The binder covers a patch on neighboring helices of a bacterial four helix bundle protein, where aromatic and aliphatic side chains lie among charged ones. The binder itself is a 63-residue minibinder that meets this surface mainly with two helices of its own.

Target sequence: MSDNDDNRYIFPFEKLEVWQLAIDFADYILGLLESFPPNRHLRLVGQMEAAVSSISQNTAEGKGRQYKKEFIQILYIAQGSLYEVLTLTVIFRRRNLFKKEDTVKIWNDAEIIDRKIHGLIRSLKRKS

Starting binder: MSSGSKMIRIKFRLEKDGKSEEVEMELPETFALAFIRVAKLGLVESFLEIAPHVFKVRRLKRS

Structure prediction before any mutation:
């Protein structure tokens, strides 16, 4: 989304708290990756970039689906990407590419996002 | 019920260099898969550096 338009339409997915949190989560982690030494761990960095961006992309895509079961399936995909981010974070911590404090923040923020995804899935399953 | 997933308790023993340590963690059930991925990759010790700051963790060292 571009911020250069004063009267822009706000899409329904932009109102989802989980989408907003996932965007902030991606921004934070991408910022950490920018501090990596150049040309180091390029494959793992690419995997992290894809996984962290996939969380927000899937929550937005799921909100656009017509049927609840499609939304639920896409939310499970977002959870998988979230768990991939957590795993890569431990790898980067072990390699001293992430500081411990940054790793703790990532896991804490991920717990909030996971809880909101799970809550949304549960809510969708209860509605007829 | 409280928010989100069920909490589960995972208990395991780490053995290294003739020393052992019993670890008990309480984490949301959905995070069990994340822990399993970490364990399959041999990253449990690295994870235990961060885990006490995120989850309830008890560690009891034994010689």
């Amino acid at each position: 989304m571009s911020d250069n338009d004063d009267n822009r339409y706000i899409f329904p997915f932009e109102k989802l708290e989980v989408w907003q949190l996932a965007i902030d989560f991606a921004d934070y982690i991408l910022g950490l990756l920018e501090s990596f030494p150049p040309n180091r761990h390029l494959r793992l960095v690419g995997q992290m970039e894809a996984a962290v961006s996939s969380i927000s992309q899937n929550t937005a895509e799921g909100k656009g689906r017509q049927y609840k079961k499609e939304f639920i399936q896409i939310l499970y995909i977002a959870q998988g990407s979230l768990y991939e981010v957590l795993t890569l974070t431990v790898i980067f911590r072990r390699r001293n590419l992430f500081k411990k404090e940054d790793t703790v923040k990532i896991w804490n923020d991920a717990e909030i996002i996971d809880r909101k995804i799970h809550g949304l899935i549960r809510s969708l399953k209860r509605k007829s | 019920m409280s928010s989100g997933s069920k909490m589960i308790r995972i208990k395991f023993r780490l053995e290294k260099d003739g020393k052992s340590e019993e670890v008990e963690m309480e984490l949301p059930e959905t995070f069990a898969l994340a822990f399993i991925r970490v364990a399959k990759l041999g990253l449990v010790e690295s994870f235990l550096e961060i885990a006490p700051h995120v989850f309830k963790v008890r560690r009891l060292k034994r010689s």

All structures and binding outcomes here come from computation, not measurement.

## Variant 1: F31H

F31, in the binder's first helix, lies against target Y83, L86, W107, A110, E111 and D114. Changing it to histidine is predicted to impair binding. The variant has no reliable placement on the target, probably because a smaller, polar ring is a poor match for the nonpolar surface around L86 and W107.

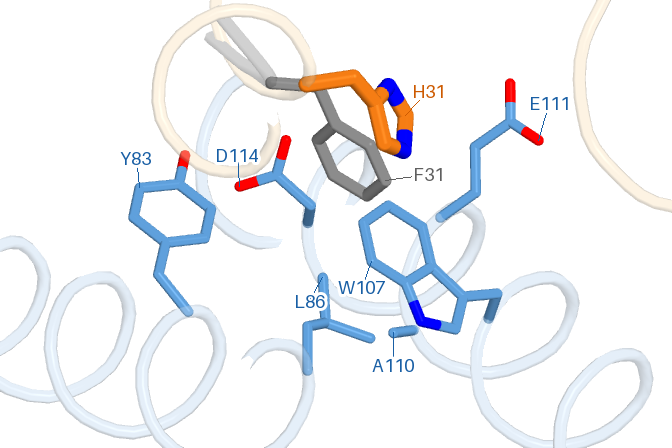
F31H overlaid on the earlier pose, with the old side chain gray, the new one orange, and target Y83, L86, W107, A110, E111 and D114 blue. Throughout, dashed lines are the polar contacts of just the one model drawn; only those that persist from model to model count as bonds in the text.

## Variant 2: L43V

This edit shortens L43, a residue of the binder's second helix that touches target V90, I91 and R94. It is predicted to be harmful, and the binding geometry becomes uncertain. Valine is still hydrophobic, but it may not reach as far, and it is less at home in a helix.

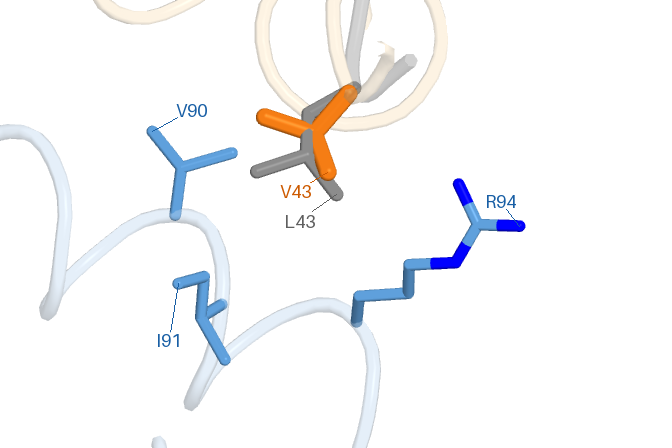
L43V beside target V90, I91 and R94.

## Variant 3: S5T

Binder S5 sits in a loop and only grazes target H118. Threonine here is predicted to be harmless, with no gain over the starting design. It brushes target R115 instead, which suggests that one marginal contact has replaced another.

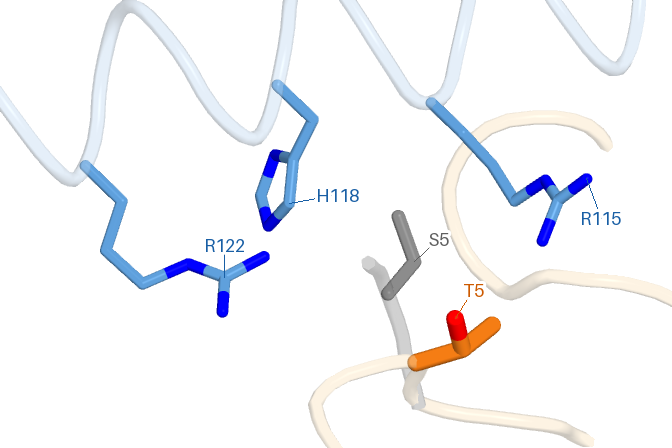
S5T with target R115, H118 and R122.

## Variant 4: E49W

In the binder's second helix, E49 forms a salt bridge with target R93 and rests against K100. Tryptophan in its place is predicted to impair binding. No dependable complex emerges. The likely cost is the loss of a negative charge beside two basic residues, though the bulky ring may also fit badly.

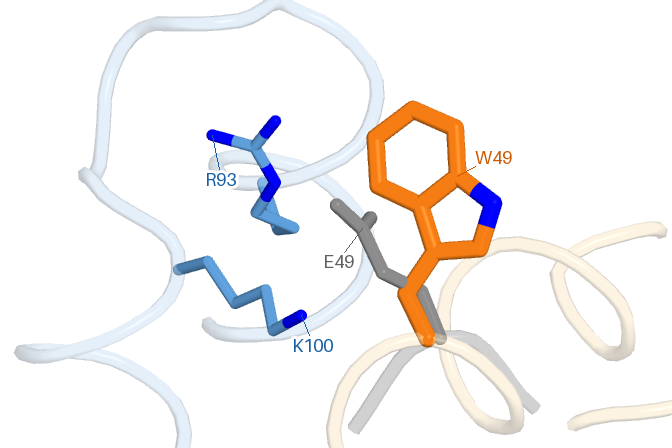
E49W overlaid on the earlier pose, near target R93 and K100.

## Variant 5: I50V

Binder I50, also in the second helix, nestles against target T103, V104 and W107. Trimming it to valine is predicted to be harmful. The binder can no longer be placed with confidence, hinting that this hydrophobic spot is sensitive to the loss of even one carbon.

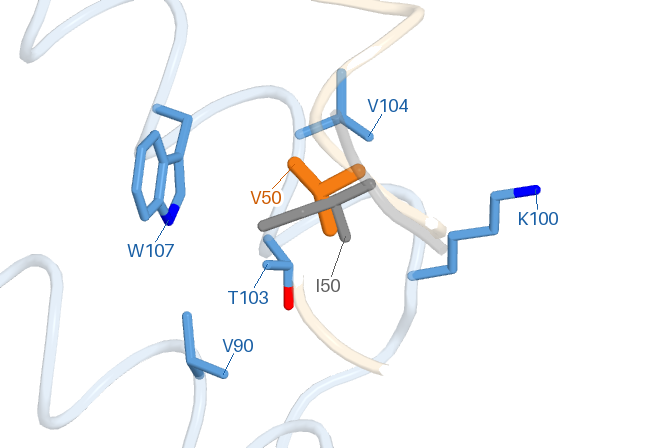
I50V among target V90, K100, T103, V104 and W107.

## Variant 6: V54G

Near the end of the binder's second helix, V54 leans on target W107. The change to glycine is predicted to impair binding and leaves the pose in doubt. Removing the side chain presumably uncovers part of the tryptophan, and glycine may loosen the helix too.

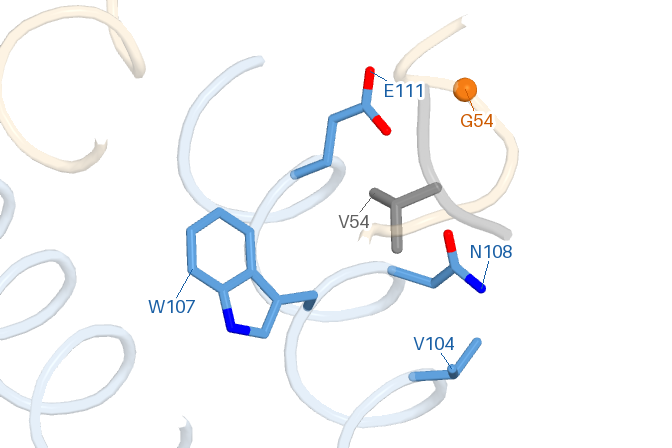
V54G overlaid on the earlier pose, with target V104, W107, N108 and E111.

## Variant 7: F47Q

Glutamine replaces F47, which spans target V90 and W107 from the binder's second helix. The edit is predicted to be harmful. There is no trustworthy pose to inspect, but a flexible, polar amide seems a poor substitute for an aromatic ring between nonpolar neighbors.

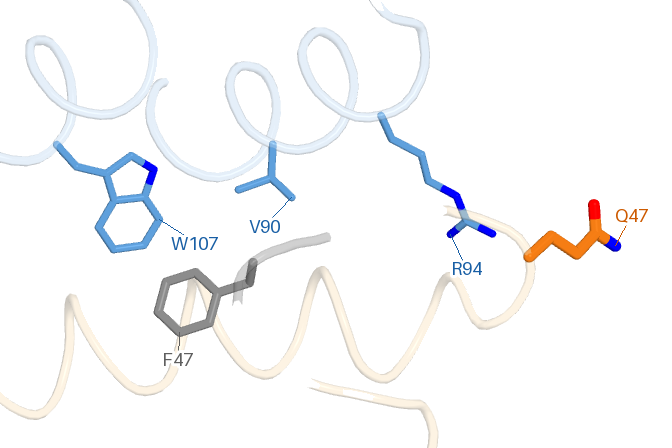
F47Q overlaid on the earlier pose, with target V90, R94 and W107.

## Variant 8: S5N

The binder's loop residue S5, with its faint contact to target H118, now becomes asparagine. Predicted binding is essentially unchanged. N5 settles against target R115, but a contact at this edge of the interface apparently adds little, and serine stays.

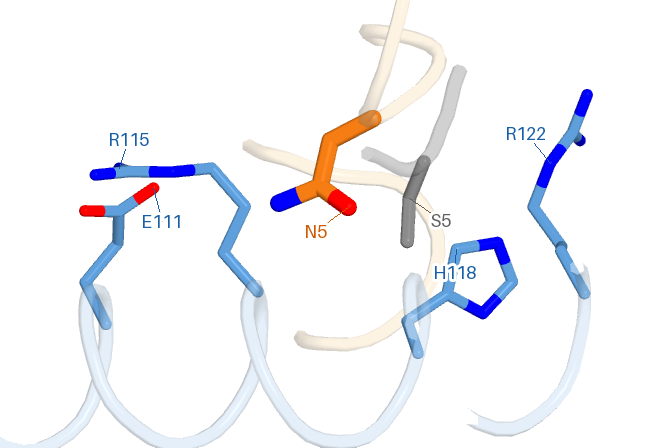
S5N with target E111, R115, H118 and R122.

## Variant 9: V54H

Here binder V54, the neighbor of target W107, gives way to histidine. This is predicted to impair binding, and no clear docking arrangement results. Taken with the glycine variant, it suggests that merely having a side chain is not enough: its shape or nonpolar character matters.

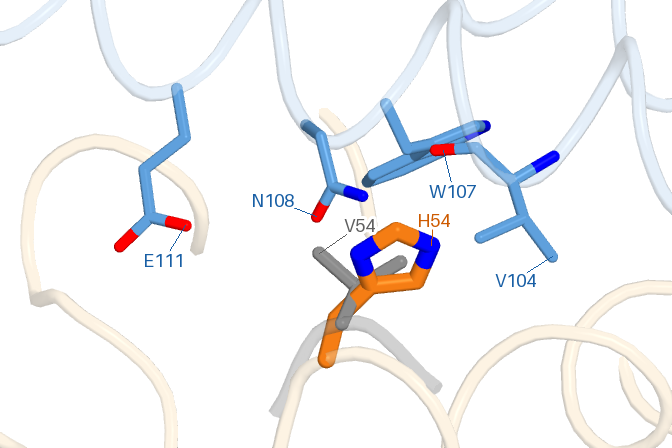
V54H facing target V104, W107, N108 and E111.

## Variant 10: G4Q

G4, in a binder loop, makes a backbone hydrogen bond to target R122. Glutamine at this position is predicted to be harmless, though not helpful, and is not kept. Q4 only skims R122, so the lost hydrogen bond appears dispensable.

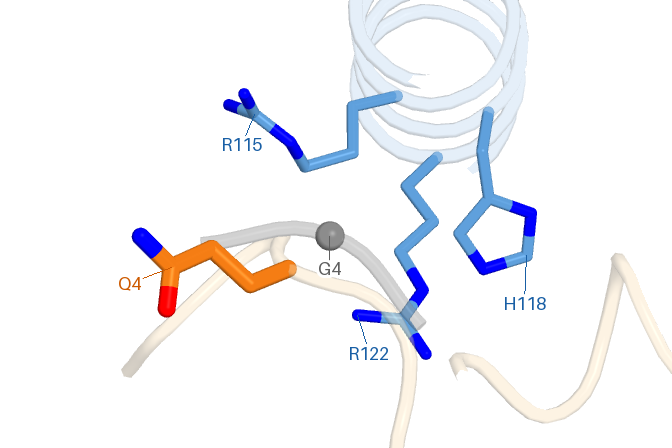
G4Q near target R115, H118 and R122.

## Variant 11: G42L

Binder G42 lies in the loop just before the second helix, its backbone hydrogen-bonded to target R94. Putting leucine there is predicted to be harmful. The variant's position on the target is unresolved. Glycine allows backbone angles that leucine disfavors, and this turn may depend on them.

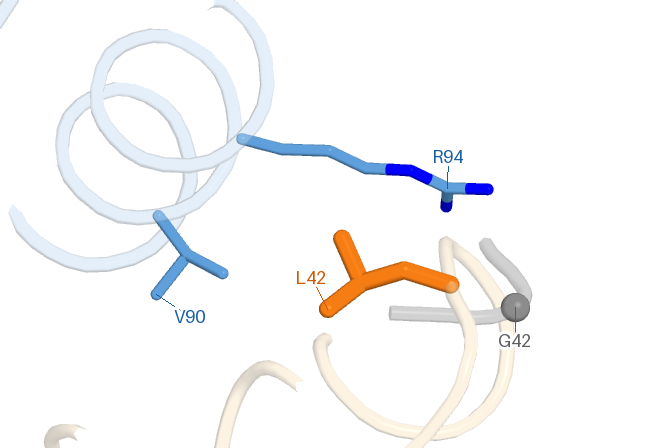
G42L overlaid on the earlier pose, beside target V90 and R94.

## Variant 12: G4K

Lysine replaces binder G4, whose backbone bonds to target R122. The predicted effect is neutral, so glycine remains. K4 loses that bond and makes only glancing contact with target R115. The loop may be exposed enough to keep the added positive charge clear of the target's arginines.

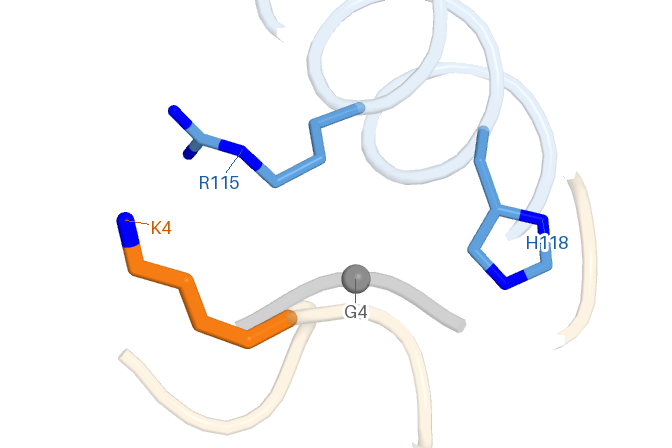
G4K with target R115 and H118.

## Variant 13: V54I

This edit adds one carbon to binder V54, next to target W107. Isoleucine is predicted to be harmless, and the starting binder remains the best design so far. I54 keeps the W107 contact and also reaches target V104. Unlike glycine and histidine, it preserves a branched, hydrophobic side chain, which probably explains the tolerance.

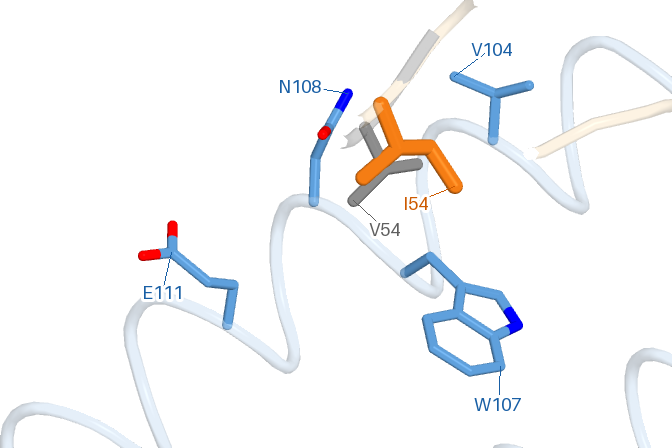
V54I facing target V104, W107, N108 and E111.

## Variant 14: S46D

S46, in the binder's second helix, lies against target R94. Aspartate here is predicted to improve binding, and the variant becomes the best design so far. D46 keeps the contact and adds a salt bridge with R94. Pairing that positive charge is the likely source of the gain.

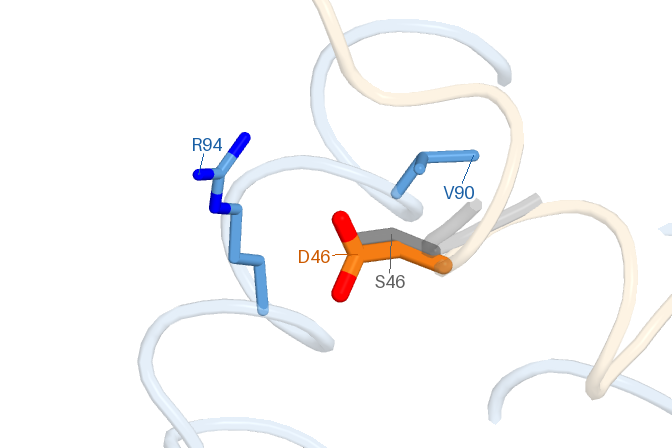
S46D beside target V90 and R94.

## Variant 15: V38T

With S46D carried forward, threonine replaces binder V38, a first-helix residue that scarcely reaches target T87 and V90. The edit is predicted to improve binding greatly, making this the best design so far.

T38 sits more closely against both residues, and the interface shifts around it. Binder A34 gains contact with target L86, and binder I50 with target V90. Binder T30 trades its backbone hydrogen bond to target Y83 for a packing contact and leaves target H118, while binder F31 leaves target D114.

Threonine resembles valine in shape, with a hydroxyl in place of one methyl, which may suit the boundary between polar T87 and nonpolar V90. No hydrogen bond from T38 appears, however, and the contacts do not fully explain the size of the gain.

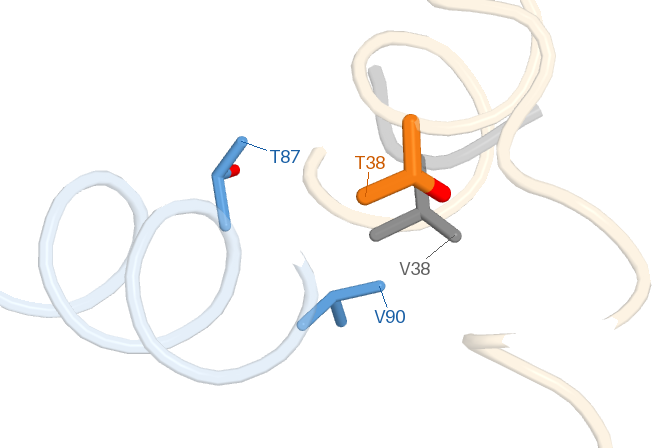
V38T with target T87 and V90.

## Variant 16: T38L

In the design carrying S46D+V38T, leucine replaces T38 where it meets target T87 and V90. This is predicted to be very harmful, so threonine is retained. The binder has no convincing pose. Leucine is longer than valine or threonine and branches differently, so it may crowd a closely fitting spot.

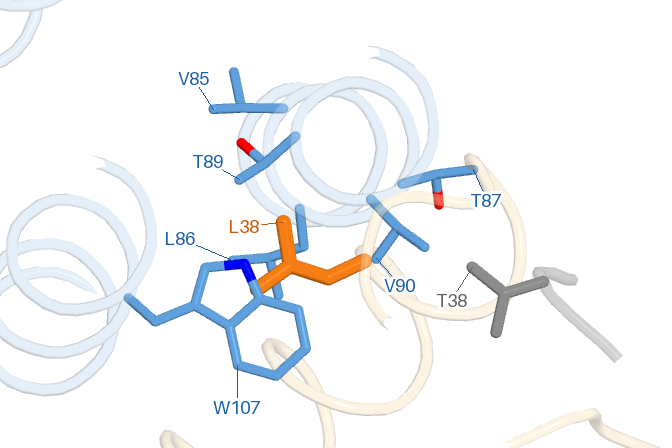
T38L overlaid on the earlier pose, with target residues including L86, T87, V90 and W107.

## The final design

The best design overall carries S46D+V38T. It is predicted to bind far better than the start, and its interface is modelled with confidence.

Final binder: MSSGSKMIRIKFRLEKDGKSEEVEMELPETFALAFIRTAKLGLVEDFLEIAPHVFKVRRLKRS

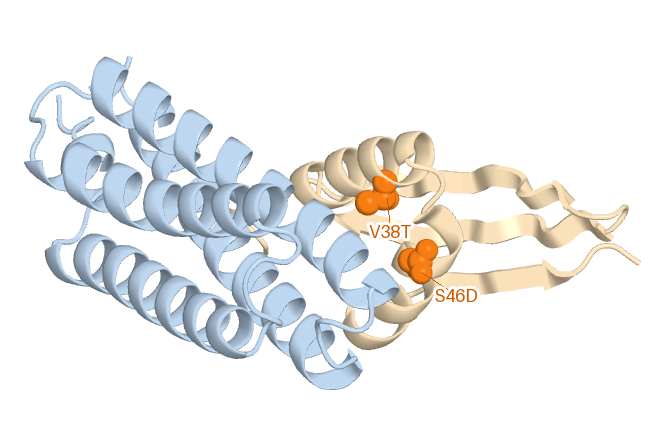
The final complex, with the target pale blue, the binder pale orange, and the side chains changed by S46D+V38T as orange spheres.

## What this target wants

The predictions favor a hydrophobic center over target L86, V90, V104 and W107. The binder supplies it with aromatic F31 and F47, full-length aliphatic L43 and I50, and valine or isoleucine at position 54. Beside that center, they favor acidic side chains facing the target's arginines, with binder D46 paired to R94 and binder E49 to R93. At binder position 38, opposite target T87 and V90, small and partly polar threonine fares best of the residues tried.

The changes to avoid, on these predictions, are shrinking the hydrophobic residues or making them polar, exchanging E49 for a bulky neutral ring, and putting leucine at position 38 or in place of the loop's G42. Binder positions 4 and 5 tolerate each edit tried but offer no clear gain.